# Substitutions in a minibinder against nuclear transport factor 2A

The target is nuclear transport factor 2A from Actinidia.

Target sequence: MDPDAVAKAFVEHYYTTFDSNRAGLANLYQESSMLTFEGQNTQGCQSIVAKLTSLPFQQCQHAITTVDCQPSGPAGGMIVFVSGDLQLTGEQHALKFSQLLED

Starting binder: QSGIKATSPKYYRPDRPFSHTLSIIHRDDDGNEYEVTADIRTEKDGDGWVESYTLRRRLIRRPRQ

Here is the predicted structure of the unmutated complex.
Amino acid sequence: MDPDAVAKAFVEHYYTTFDSNRAGLANLYQESSMLTFEGQNTQGCQSIVAKLTSLPFQQCQHAITTVDCQPSGPAGGMIVFVSGDLQLTGEQHALKFSQLLED
Amino acid sequence: QSGIKATSPKYYRPDRPFSHTLSIIHRDDDGNEYEVTADIRTEKDGDGWVESYTLRRRLIRRPRQ
């Protein structure tokens, strides 16, 4: 399997889930999963989903512009940089977004 | 046992100068800890805007026996 194709498929699934049913991201986060925000870590799927659903918007759509996949080490794993646009329902102008993801 | 790790998403306006950093701590199978950093910058370029980024990885800790 081409790692670049795997990363793009993962990213596509992640944001489709985020946009359609944000609580469904719990299926991607495990108890060992981490979300880092401004140097603070949130661990565990329920805590992470609660953090994401507390963002100050509800209906949104992420349009991905950049997916840059890099190996996270010699034993495997990937770190993916994602950037693009966020369209909020009811807003005239899109925002930009960026995020780091690791499988 | 697969779980993801992520930064929180950062949201920003596309039509003004802006820069920010995303950072994640990654631990490989050998126990080495790396800091992976993305530096993102939005700058005006002629009539439009350019976004650029740099990804860096820095070893911060080796495991102890």

Every structure and change in binding described here is predicted by computation rather than measured.

## Y11F/I40V/Y53F

Binder Tyr11 sits against target Phe57, Leu86 and Phe97 and hydrogen-bonds to His62. Ile40 touches target Phe81 and Ser98, and Tyr53 hydrogen-bonds to target Asp68. Y11F/I40V/Y53F is predicted to disfavor binding, so the starting design remains the baseline. Both hydrogen bonds vanish with the tyrosine hydroxyls, and Val40 no longer reaches Ser98. Losing the hydroxyls plausibly matters, but no substitution is isolated.

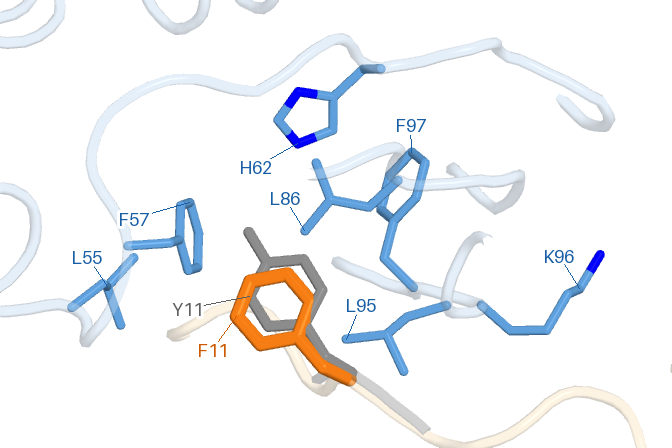
Y11F near target Phe57, His62, Leu86 and Phe97, with the old side chain gray, the new one orange and target residues blue. Dashes in these pictures mark polar contacts in a single prediction; the text counts only contacts that most of the models share.

## E51Y

Glu51, on the binder's fourth strand, forms a salt bridge with target Lys96. Bearing E51Y, the binder is expected to bind about as strongly, and the baseline stands. Tyrosine rests against Lys96 and hydrogen-bonds to target Ser83, perhaps offsetting the lost charge pair.

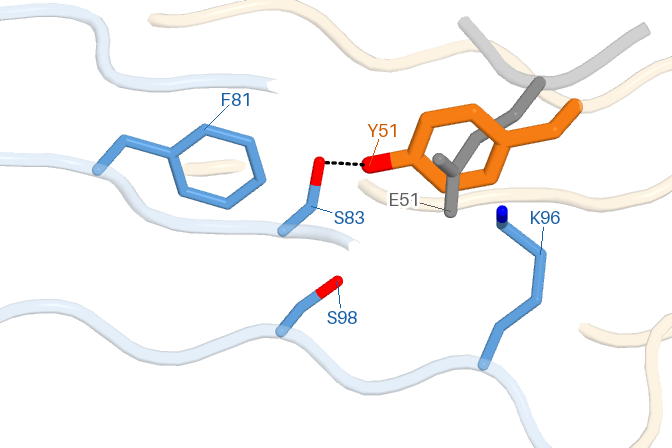
E51Y near target Phe81, Ser83 and Lys96.

## H20N

His20, on the binder's second strand, makes no lasting target contact. H20N has essentially no predicted effect and is not kept. Asparagine finds no steady partner either, which probably explains the indifference.

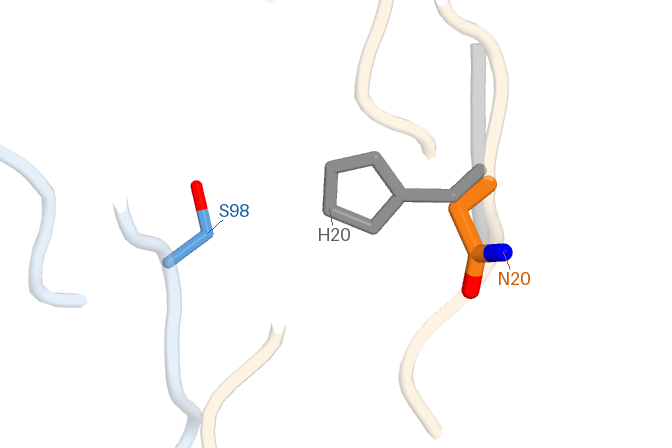
H20N near target Ser98.

## Y12S

On the binder's first strand, Tyr12 pairs its backbone with target Lys96 and lays its ring against Lys96 and Phe97. Relative to the baseline, Y12S weakens the modelled interaction and is dropped. Serine keeps the backbone bond but loses the packing, suggesting that the ring contributes.

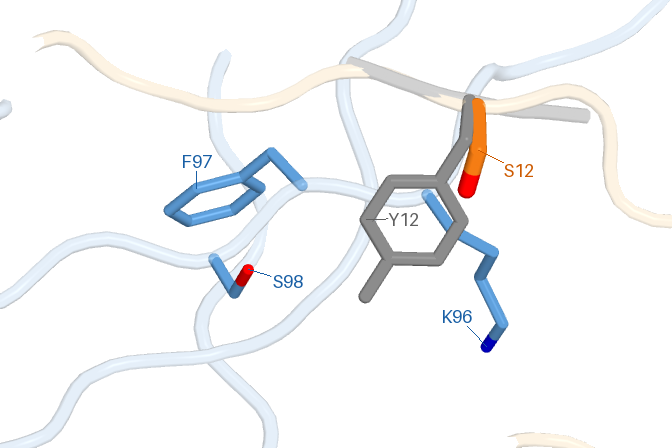
Y12S near target Lys96, Phe97 and Ser98.

## A6D

Ala6, earlier on that strand, makes backbone hydrogen bonds with target Met34 and Thr36. A6D is predicted to favor binding and becomes the baseline. Aspartate keeps those bonds, touches target Leu101, and hydrogen-bonds to Tyr29 and the Glu102 backbone. The longer, polar side chain may anchor the strand better, although binder Ile4 leaves target Phe10, Tyr14 and Leu28.

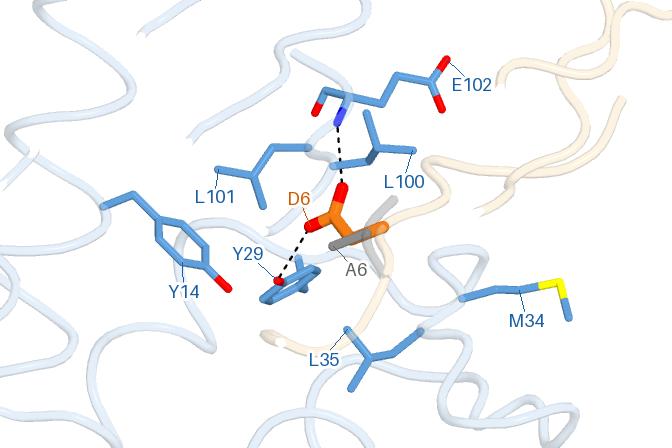
A6D near target Tyr29, Met34, Leu101 and Glu102.

## P14E

Pro14, in a binder loop, rests on target Lys96. With P14E, the binder is expected to bind less strongly, so proline stays. Glutamate still touches Lys96 but lies near target Asp85. Repulsion between these like charges, or a more flexible loop, could be responsible.

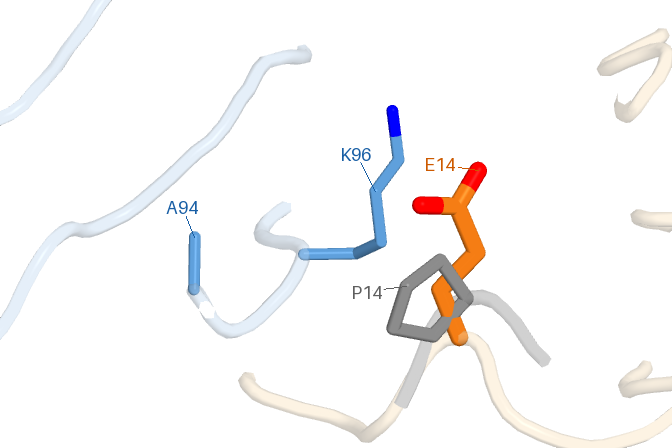
P14E near target Ala94 and Lys96.

## D6R

Binder Asp6 hydrogen-bonds to target Tyr29 and the backbones of Met34, Thr36 and Glu102. D6R leaves predicted binding about the same, and aspartate is retained. Arginine lies against Met34 and pairs its backbone with Glu102, while binder Ile4 returns to target Phe10 and Tyr14. This end of the strand seems to have alternative arrangements, and a negative charge appears unnecessary.

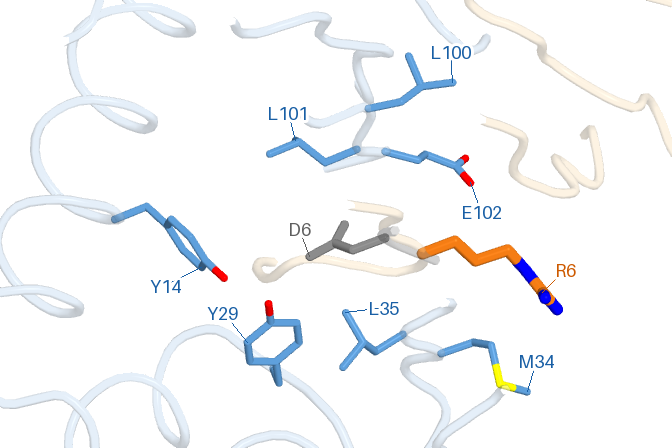
D6R near target Tyr29, Met34 and Glu102.

## L22E/S23V/D28A

On the binder's second strand, Leu22 covers target Ser98, Gln99 and Leu100. Ser23 grazes target Thr36 and Leu100, and Asp28 grazes target Ser72. Compared with the baseline, L22E/S23V/D28A gives a weaker computed interaction and is set aside. Ala28 settles against Ser72, but Glu22 and Val23 hold no steady contact. Replacing a packed leucine with a charge is a likely cost, though this mutant cannot establish that.

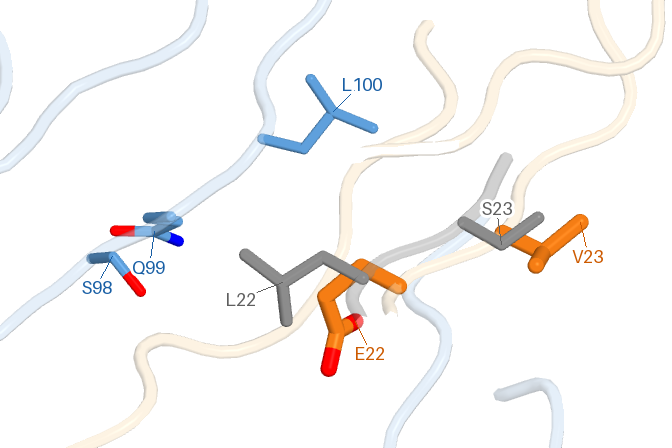
L22E and S23V near target Ser98, Gln99 and Leu100.

## I40W

Ile40, on the binder's third strand, touches target Phe81 and Ser98. I40W disfavors binding in the model and is not kept. Tryptophan retains those neighbors and adds target Lys96 and Phe97. The extra contacts do not explain the loss, though the bulky ring may crowd the site.

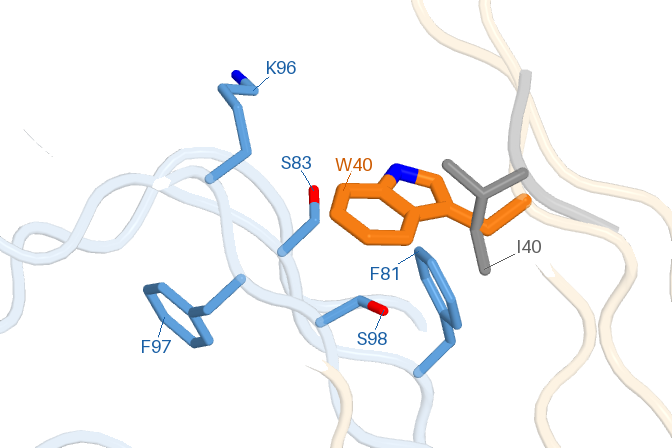
I40W near target Phe81, Lys96, Phe97 and Ser98.

## K10W

Binder Lys10 forms a salt bridge with target Glu38 and pairs its backbone with Ser98. The K10W mutant is predicted to bind with similar strength, leaving the baseline in place. Tryptophan keeps the backbone bond and leans on Glu38, so the salt bridge appears replaceable.

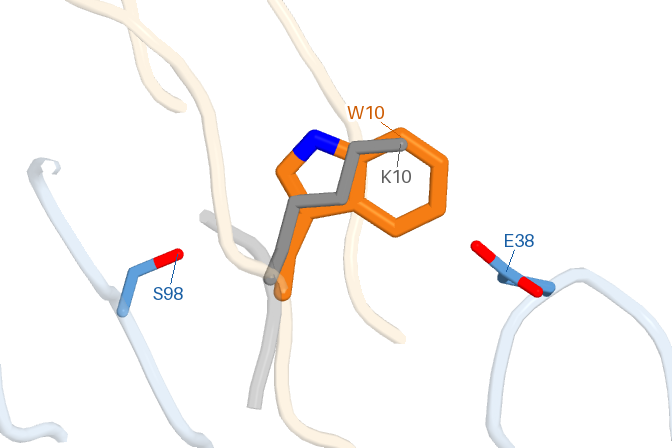
K10W near target Glu38 and Ser98.

## Y12P

In the current baseline, binder Tyr12 lies against target Lys96, Phe97 and Ser98, and hydrogen-bonds to Ser98. Y12P greatly weakens predicted binding and is discarded. Proline keeps contact with Lys96, including a backbone bond, but loses the others. Like serine, it lacks the aromatic ring. Its constrained backbone and missing amide hydrogen also suit strands poorly, which may explain the larger penalty.

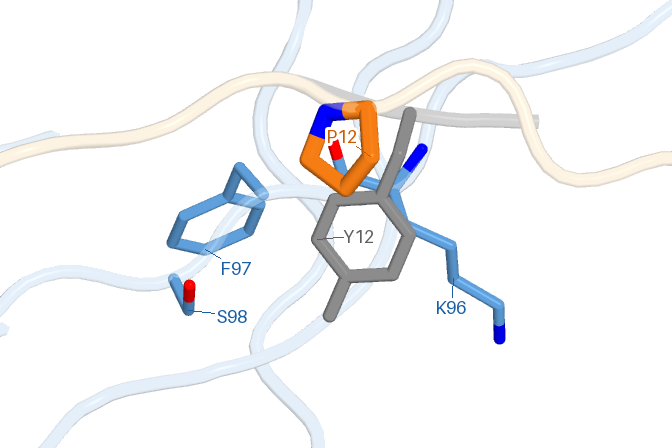
Y12P near target Lys96, Phe97 and Ser98.

## L22A

Binder Leu22 spans target Ser98, Gln99 and Leu100. Against the baseline, L22A makes the modelled interaction weaker, so leucine stays. Alanine only brushes Leu100. This single substitution supports the inference that leucine's nonpolar bulk is useful here.

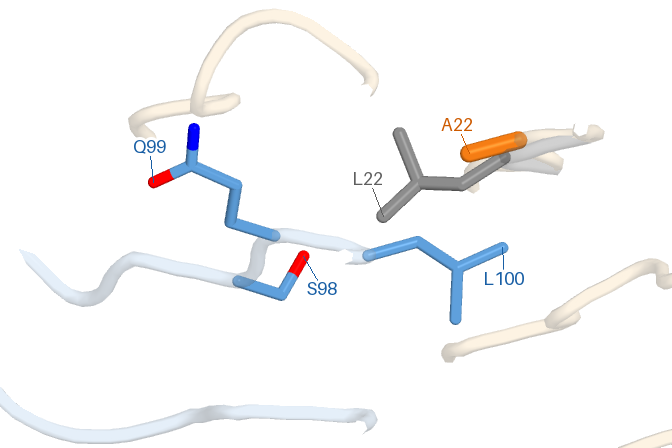
L22A near target Ser98, Gln99 and Leu100.

## I4Y/E51L/Y53F

Ile4, in the binder's opening loop, contacts target Met34 and Glu102. Glu51 pairs with target Lys96, while Tyr53 touches target Thr66 and Phe81 and hydrogen-bonds to Asp68. I4Y/E51L/Y53F is predicted to strongly disfavor binding and is dropped. The mutant cannot be placed reliably on the target, so its contacts are unknown. Y53F now appears in two weaker mutants, but never alone.

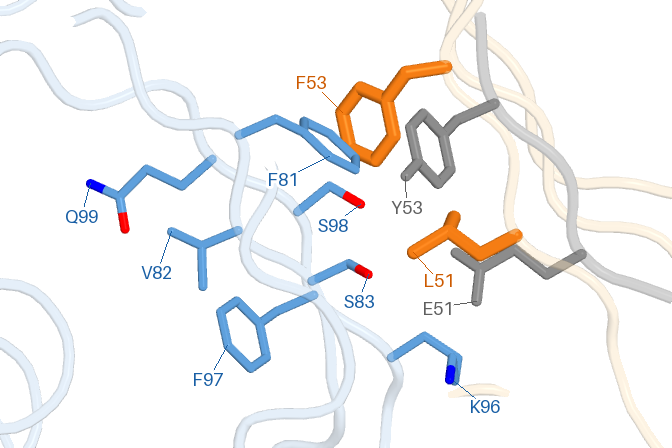
Y53F and E51L, laid onto the baseline's pose, near target Phe81, Ser83 and Lys96.

## S8A/P9L/I40V

Binder Ser8 touches target Leu35 and Phe37 and pairs its backbone with Thr36. Pro9 touches target Gln99, and Ile40 meets target Phe81 and Ser98. Bearing S8A/P9L/I40V, the binder is expected to bind more strongly, and this mutant becomes the baseline.

Ala8 pairs with the target's Leu100 backbone. Leu9 takes over the Thr36 bond and nestles against Phe37 and Gln99, while Val40 keeps only Phe81. Removing proline may let the strand pair in a better register, although no substitution can be credited alone. I40V also appeared in a weaker mutant, so its own effect is unresolved.

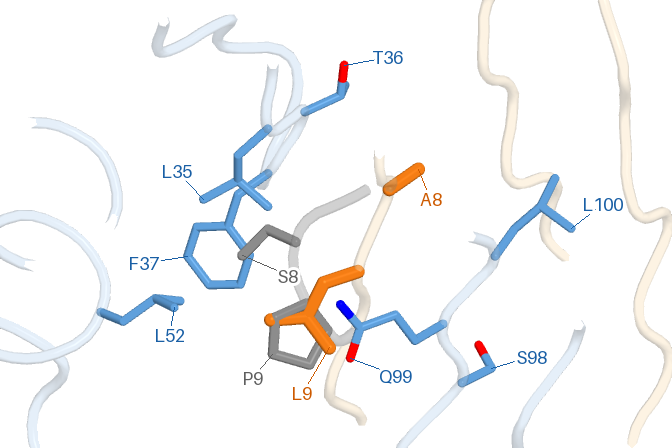
P9L and S8A near target Thr36, Phe37, Gln99 and Leu100.

## K10I/Y11Q/L22Y

Binder Lys10 pairs with the target's Ser98 backbone. Tyr11 sits among target Phe37, Phe57, Leu86 and Phe97 and hydrogen-bonds to His62, while Leu22 covers target Ser98 to Leu100. K10I/Y11Q/L22Y weakens predicted binding and is not kept.

Ile10 keeps its backbone bond, and Tyr22 hydrogen-bonds to Ser98 and the Gln99 backbone. Gln11, however, loses Phe57, Phe97 and His62. A polar amide probably fills this aromatic pocket poorly, though the other substitutions may contribute.

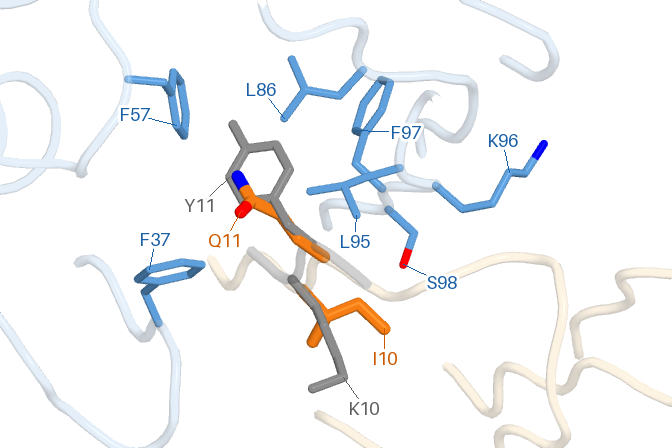
Y11Q and K10I near target Phe37, Phe57, Leu86, Phe97 and Ser98.

## T42L

Thr42, on the binder's third strand, touches target Lys96. Relative to the baseline, T42L makes the computed interaction stronger and is kept. Leucine touches the same residue, so the contacts offer no clear explanation. It may cover the nonpolar stem of the lysine better.

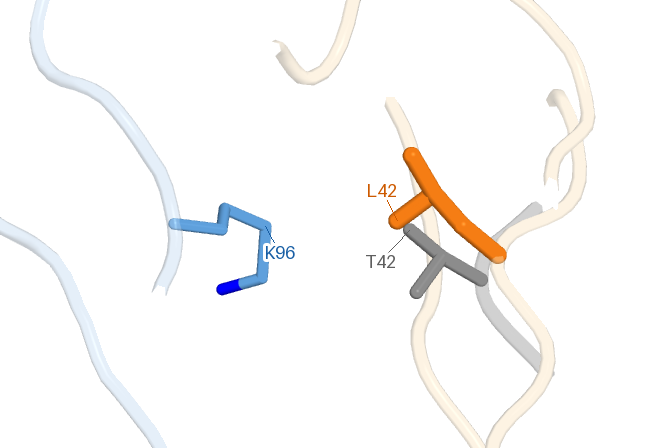
T42L near target Lys96.

## The resulting design

The best design carries A6D/S8A/P9L/I40V/T42L. It is predicted to bind far better than the starting binder, and its interface is modelled with confidence.

Final binder: QSGIKDTALKYYRPDRPFSHTLSIIHRDDDGNEYEVTADVRLEKDGDGWVESYTLRRRLIRRPRQ

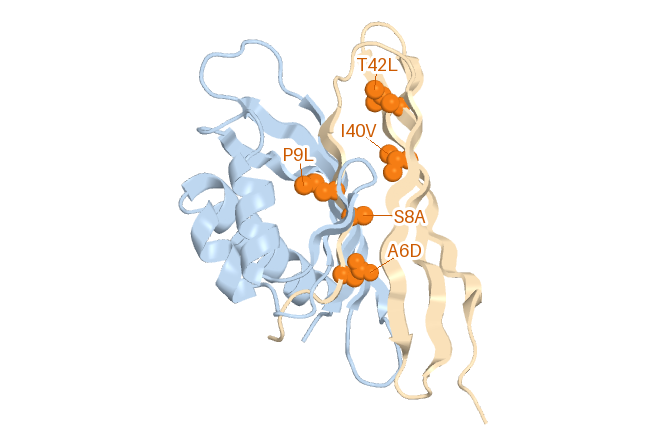
The final complex, with the target pale blue, the binder pale orange and side chains that differ from the start as orange spheres.

## What this target wants from a binder

The predictions favor a first strand, binder positions 5 to 12, that pairs its backbone with target Met34 and Thr36 and with the stretch from Lys96 to Glu102. They favor aspartate or arginine over alanine at position 6, and the combination of Ala8, Leu9 and Val40.

The main side-chain anchors appear to be binder Tyr11, in the pocket by target Phe57, His62 and Phe97, and Tyr12, against target Lys96. Binder Leu22 supplies nonpolar bulk over target Leu100, and Leu42 is favored over threonine beside Lys96. Medium-sized aliphatic side chains at binder position 40 suit target Phe81. Binder Tyr53, bonded to target Asp68, seems worth keeping, though it was never changed alone. Binder positions 10, 20 and 51 tolerate the single substitutions tried.

The predictions argue against serine and especially proline at binder position 12, glutamate at 14, alanine at 22 and tryptophan at 40. Proline's value appears to depend on its setting: it is favored in the loop at position 14, while the best design has none in its pairing strand.